The binder covered a patch of β-strands and adjoining loops on Protein ApaG from Burkholderiales, where exposed hydrophobic side chains lay among polar and charged ones. All structures here were predicted, and every verdict on binding was computed from their interfaces rather than measured.

Target sequence: MQHPTLHVDVHTHYLPHQSSPAQSQYRFAYTVRITNQGAQAAQIIARHWWIEDANNRTEQVRGLGIVGEQPLLEPGETYEYTSGCALQTPQGQMRGHYLCVTDEGDVFECAIAPFEFNTTAQDNVAEIHSPNQEARVLH

Starting binder, a 64-residue minibinder: NSEKKRRIKIKIAYYKKLLKRLKKAKEKYEKNPEYNDDEMVEYLKEIIEELEELIKKYEEELKQ

This is the structural model for those sequences.
């Protein structure tokens, strides 16, 4: 297993107007910021996600591209995108990897540490803020 | 119409380059028992098939 040369930060936030808690529909956005910290250009080809809700039900999502693109990142470049996630519980987590190819044709996986979705704990604790997500994730 | 066709031709060329890279990568994994990663080979196969289908759709759009 190769160590990743891409640095990934993820920022999540809850989407109340796209959710229906009474019907167990909780929708979130996640914003991913990917920076190439290596010396080689790398192209992001595909993603593979494992999504787990609070009832330990797991779903997998994988396929070509991220939001319909396969960005090529030169050393030092950053790519940012936002996508959605739907859960049947107010909490859950997501993890996975990107499938990547270097400019020399070597394939590697860029692992994504688990990150969490949560609406209920933050709603019950007034000092936990909804997502001014840029400050929390970009570090 | 002609600007749209130009953009489609650029996408086709881009995806054909990527397809060659992915097929080469898949072959590398298939022929090297030290990688021993049947899951990666199957993953690459799925991505290659998806990409081939995308190229085919764009090529058909050029014939409008």
């Amino acid at each position: 297993m190769q160590h990743p040369t891409l640095h990934v930060d993820v920022h999540t936030h809850y989407l109340p107007h796209q959710s229906s808690p009474a019907q167990s529909q909780y929708r979130f956005a996640y914003t991913v910021r990917i920076t190439n910290q290596g010396a080689q250009a790398a192209q992001i080809i595909a993603r593979h996600w494992w999504i787990e809700d609070a009832n330990n039900r797991t779903e997998q999502v994988r396929g070509l591209g991220i939001v319909g693109e396969q960005p090529l990142l030169e050393p030092g470049e950053t790519y940012e995108y936002t996508s959605g996630c739907a859960l049947q519980t107010p909490q859950g987590q997501m993890r996975g990897h990107y499938l990547c190819v270097t400019d020399e044709g070597d394939v590697f996986e860029c692992a994504i540490a688990p990150f969490e979705f949560n609406t209920t704990a933050q709603d019950n604790v007034a000092e936990i803020h909804s997502p001014n997500q840029e400050a929390r994730v970009l570090h | 119409n002609s600007e749209k066709k130009r953009r489609i031709k650029i996408k086709i060329a881009y995806y054909k380059k990527l397809l060659k890279r992915l097929k080469k990568a898949k072959e590398k994994y298939e022929k090297n028992p030290e990688y021993n990663d049947d899951e990666m080979v199957e993953y690459l196969k799925e991505i290659i098939e998806e990409l081939e289908e995308l190229i085919k759709k764009y090529e058909e759009e050029l014939k409008q």

The binder's first helix set Y14, Y15, L18 and R21 against the target's Q43, I45 and Q70. Its second helix laid M40 and Y43 over the target's L99, paired E46 with R62, and brought I47, E50 and L51 up to L64. This design served as the current lead when the trials began.

Trial 1 combined Y15F and E50P, and came out behind in the prediction. The model could not place the binder reliably. Phenylalanine lacks the hydroxyl that Y15 had offered the target's Q70, while proline removed the side chain that hydrogen-bonded to the backbone of L64 and probably strained the second helix. Either edit could have been responsible.

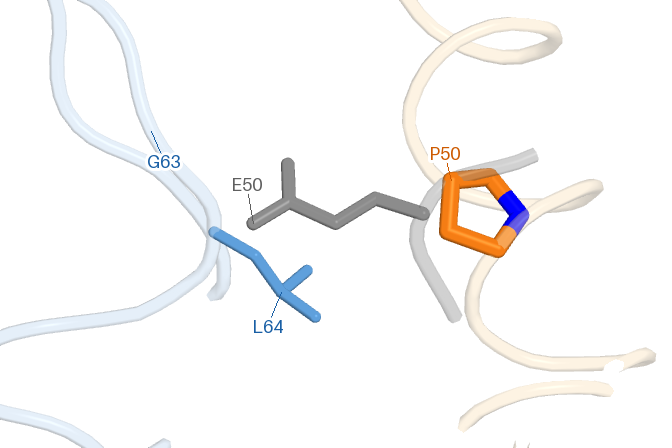
E50P beside the target's G63 and L64, with the old side chain gray, the new one orange and target residues blue. Only one of the repeated predictions is pictured each time, with dashes for its possible hydrogen bonds; the text follows the consensus of the predictions, so the two can differ.

With R21K and Y43L in trial 2, predicted binding was essentially unchanged. K21 kept the hydrogen bond to the target's Q43 and traded one to the backbone of T102 for contact with V101 and a salt bridge to D103. L43 reached only L99, whereas tyrosine had also met A46, R47, R62 and H97. A gain on one helix may have offset a loss on the other. Neither edit was kept.

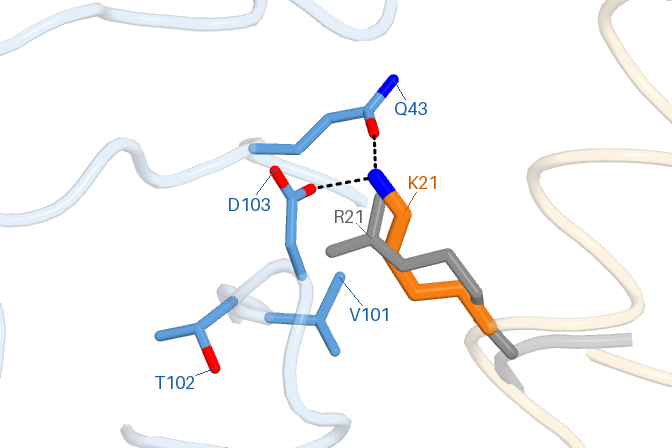
R21K with the target's Q43, V101, T102 and D103.

Trial 3, I47L, left predicted binding about where it was. Leucine, a hydrophobic isomer of isoleucine, met the same target residues from the second helix: A46, G63 and L64. The current lead stayed.

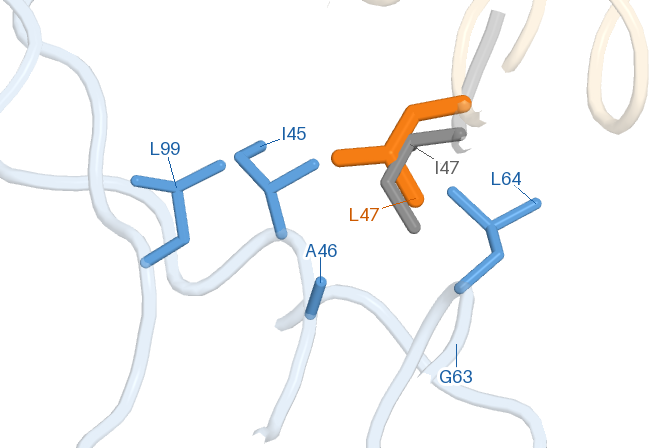
I47L among the target's I45, A46, G63, L64 and L99.

The edit in trial 4 was L18F, which gave a poorer predicted binder. L18 had rested against the target's I45 and Q70. With phenylalanine there, no dependable arrangement of the complex emerged, so no new contacts could be read. The larger ring may have fitted badly in these surroundings.

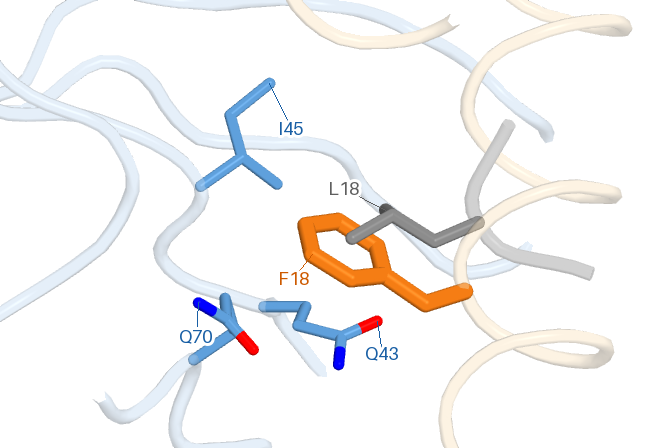
L18F near the target's Q43, I45 and Q70.

In trial 5, L54M reduced predicted binding. L54, farther along the second helix, had only grazed the target's L64, yet the variant's placement became uncertain. So marginal a contact does not explain the result.

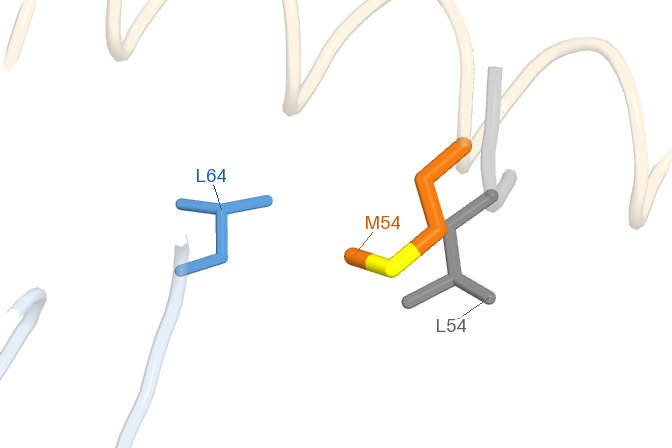
L54M and the target's L64.

Trial 6 brought together L18V, R21M and E46P, and the design was less likely to bind, by the model. No trustworthy complex was found. Valine shortened the side chain facing the target's I45, methionine could not replace arginine's hydrogen bonds to Q43 and T102, and proline removed the salt bridge to R62 while introducing a helix breaker. Their separate effects remained unknown.

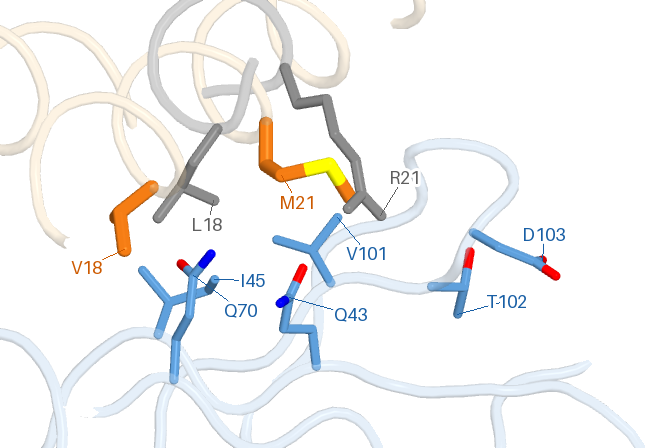
R21M and L18V with the target's Q43, I45, Q70, V101, T102 and D103.

L18E, Y43K and E46R, in trial 7, were together predicted to destabilize the complex. Again the binder's position was unresolved. Glutamate put a charge where leucine had covered the target's hydrophobic I45, and the other edits placed positive charges where the binder had met R62. Poorer burial and charge repulsion were both plausible causes.

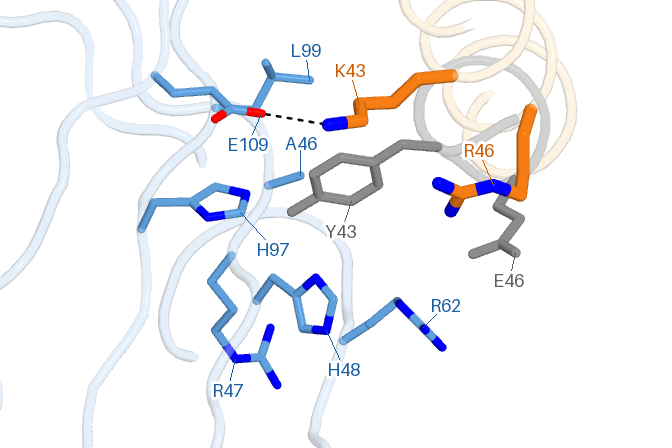
Y43K and E46R facing the target's A46, R47, H48, R62, H97, L99 and E109.

Trial 8 paired R21K with L22I and came out far ahead in the prediction. As in trial 2, K21 bonded to the target's Q43, touched V101 and formed a salt bridge with D103. I22 took over leucine's contact with I45. Elsewhere on the first helix, Y14 added a hydrogen bond to Q70 and A25 met G105, although L18 lost I45 and, on the second helix, Y43 lost its bond to the R47 backbone. The first helix may have settled into a better fit, but neither edit was tested alone. Both entered the current lead.

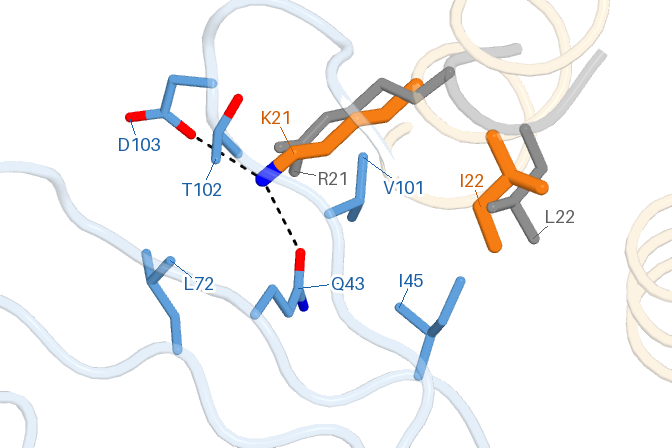
R21K and L22I with the target's Q43, I45, L72, V101, T102 and D103.

For Y14M, Y43V and E50Q in trial 9, predicted binding was reduced. M14 made no lasting contact where tyrosine had hydrogen-bonded to the target's Q43 and Q70. V43 gave up A46, R62, H97 and L99 and touched L138 near the target's C-terminus instead. Q50 only brushed L64, without glutamate's bond to its backbone, and the salt bridge from the binder's E46 to R62 also went. New contacts by the binder's Y15 and L18 apparently could not compensate.

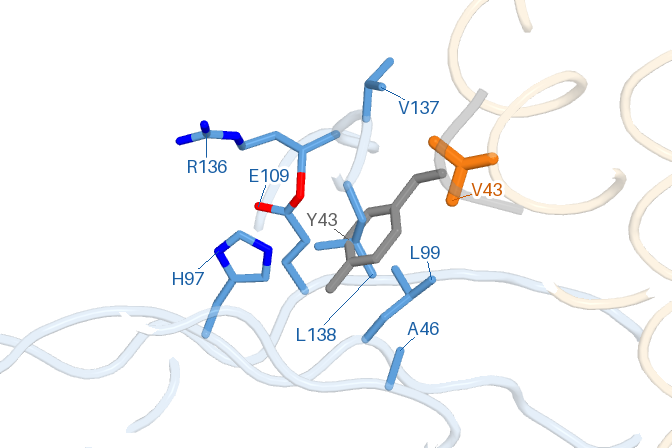
Y43V with the target's A46, H97, L99, E109, R136, V137 and L138.

Trial 10 combined L18F, E39D and Y43F, yielding a far better predicted binder. F18 spread across the target's Q43, I45 and Q70, where leucine had by then touched only Q70. D39 formed a salt bridge with R62 that the longer glutamate had not held. F43 retained A46, R62 and L99 and exchanged H97 for H48, while the binder's L44 joined it on L99. The gain came despite the loss of the Y14–Q43 and K21–D103 interactions and the approach of the binder's D37 to the like-charged E109.

All three edits passed into the current lead, with no way to divide the credit. Since L18F alone had lost ground in trial 4, the ring's value probably depended on the other substitutions now present.

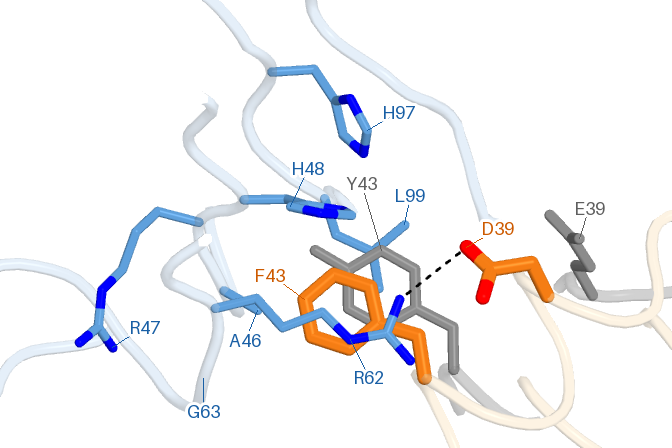
Y43F and E39D with the target's A46, R47, H48, R62, G63, H97 and L99.

I47L returned in trial 11, and predicted binding fell sharply. I47 had been resting against the target's A46, and with leucine the model could not settle on a binding position. The same edit had been neutral in trial 3. Perhaps the remodelled interface left less room for a differently branched side chain, though the contacts did not establish this.

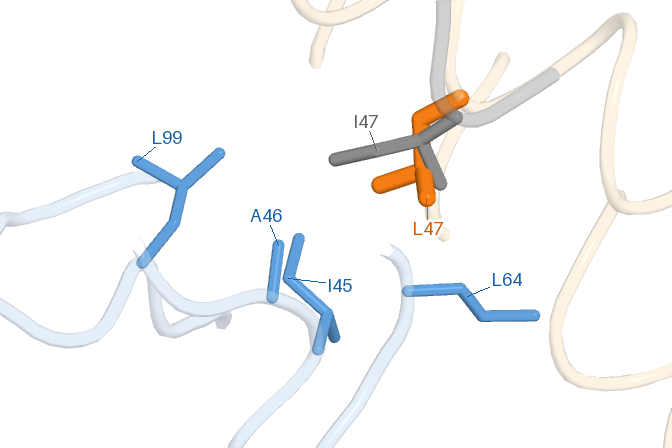
I47L near the target's I45, A46, L64 and L99.

Trial 12, I10A with E50R, was predicted to destabilize the complex greatly, and its geometry was unreliable. I10, on the first helix, had had no persistent contact with the target, so any effect there was probably indirect. Arginine at position 50 reversed the charge and removed a carboxylate suited to accepting a hydrogen bond from the backbone of the target's L64.

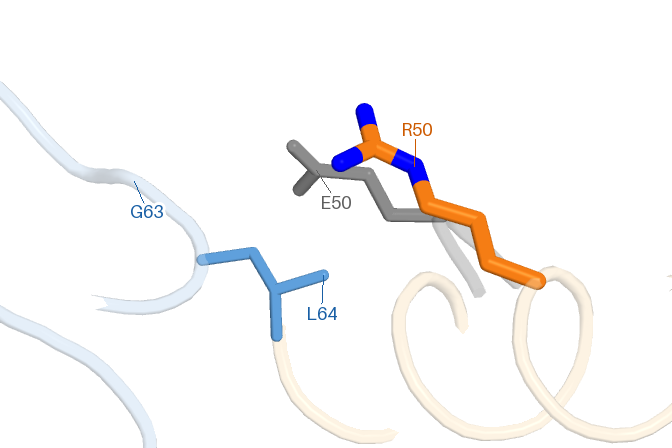
E50R beside the target's G63 and L64.

With L51A in trial 13, predicted binding was improved. Leucine had lain against the target's L64, which alanine scarcely reached. Meanwhile, on the first helix, Y14 regained its hydrogen bond to Q43, and Y15 both bonded to and leaned against Q70. Removing bulk may have let the binder seat those tyrosines better, so losing a hydrophobic contact need not be costly. The edit joined the current lead.

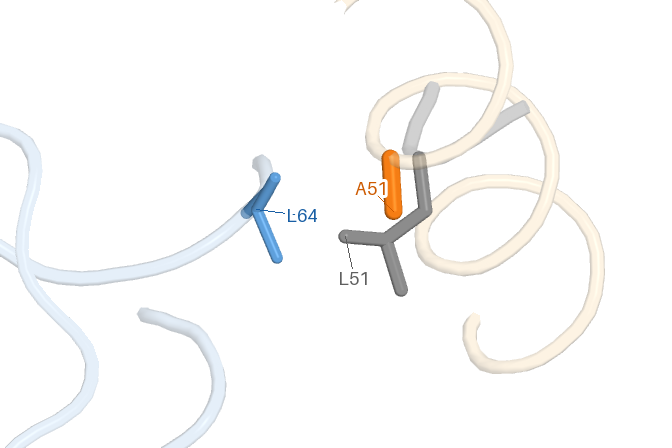
L51A and the target's L64.

Y15P and Y35F made up trial 14, which came out far behind in the prediction. P15 lost tyrosine's hold on the target's Q70, and F35, in the binder's loop, no longer stayed against M1. The binder shifted: K21 and A25 found G105 and V107, but Y14 lost its bond to Q70, and both F18 and K21 left Q43. Proline distorting the first helix would fit this pattern, although it was not tested alone.

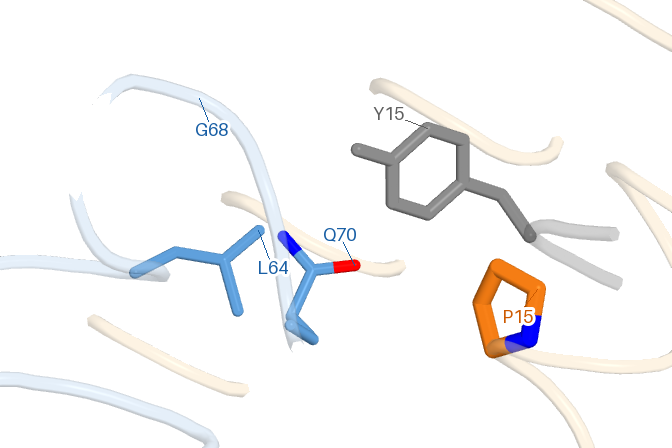
Y15P near the target's L64, G68 and Q70.

Trial 15 introduced F43G and E46F, making the design less likely to bind, by the model. F43 had covered the target's A46, R47, H48, R62 and L99; glycine, which has no side chain and favors helices poorly, barely reached R62 and L99. F46 lay against R62 and G63 but could not form a salt bridge. The binder's D39 also lost its pairing with R62, though E42 picked one up. A ring at position 46 seemingly could not make good these losses.

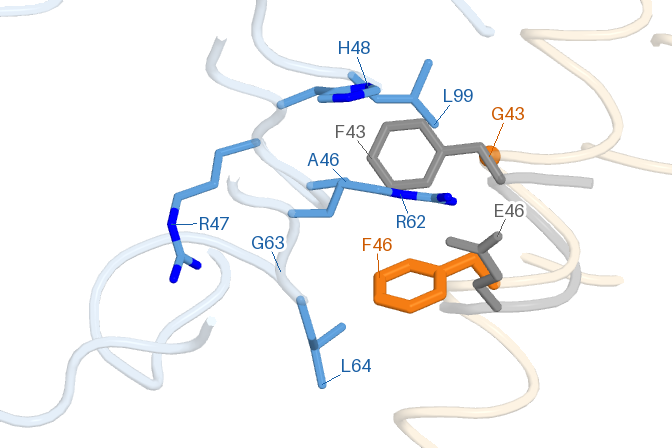
F43G and E46F with the target's A46, R47, H48, R62, G63, L64 and L99.

In trial 16, Y14E, E42D and A51S gave a much poorer predicted binder, with no reliable placement on the target. Residues 42 and 51 had only skimmed the target's R62 and L64, whereas Y14 had hydrogen-bonded to Q43 and Q70. Losing the tyrosine's reach was therefore a plausible cause, but an unproven one.

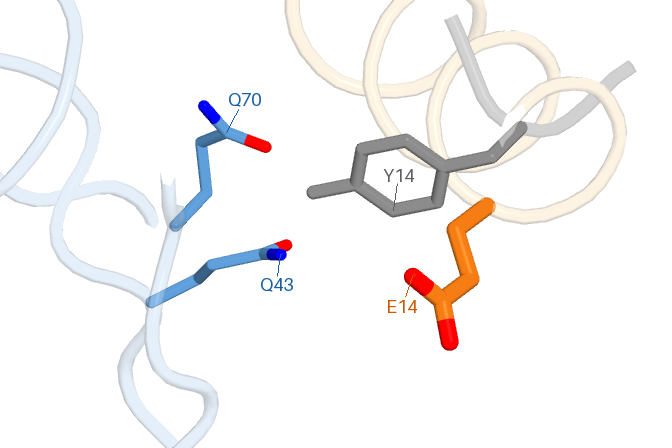
Y14E with the target's Q43 and Q70.

The best design overall was that of trial 13, carrying L18F, K21 from R21K, L22I, E39D, Y43F and L51A. It was a far better predicted binder than the start, and its interface was modelled with confidence.

Final binder: NSEKKRRIKIKIAYYKKFLKKIKKAKEKYEKNPEYNDDDMVEFLKEIIEEAEELIKKYEEELKQ

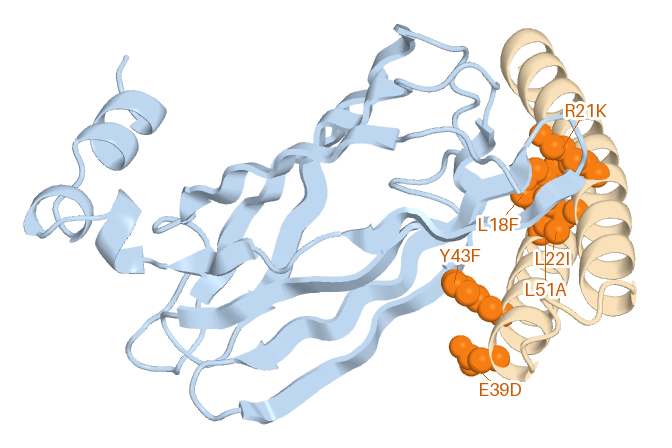
The whole final complex, with the target pale blue, the binder pale orange and side chains that differ from the start as orange spheres.

On the binder's first helix, the predictions favored tyrosines at 14 and 15 to hydrogen-bond with the target's Q43 and Q70, phenylalanine at 18 and isoleucine at 22 over I45, and lysine at 21 beside Q43 and V101. On the second, they favored hydrophobic M40, F43 and L44 around the target's L99, isoleucine at 47 against I45 and A46, acids at 39 and 46 for R62, glutamate at 50 for the L64 backbone, and a small alanine at 51. Most of these preferences rested on combined edits or retained contacts, and those at 18 and 47 depended on the surrounding sequence.

Designs fared worse in the model when they put proline in a helix, replaced either first-helix tyrosine or the acids at 46 and 50, shrank position 43 to valine or glycine, or placed charges against the hydrophobic patches and positive ones beside the target's R62.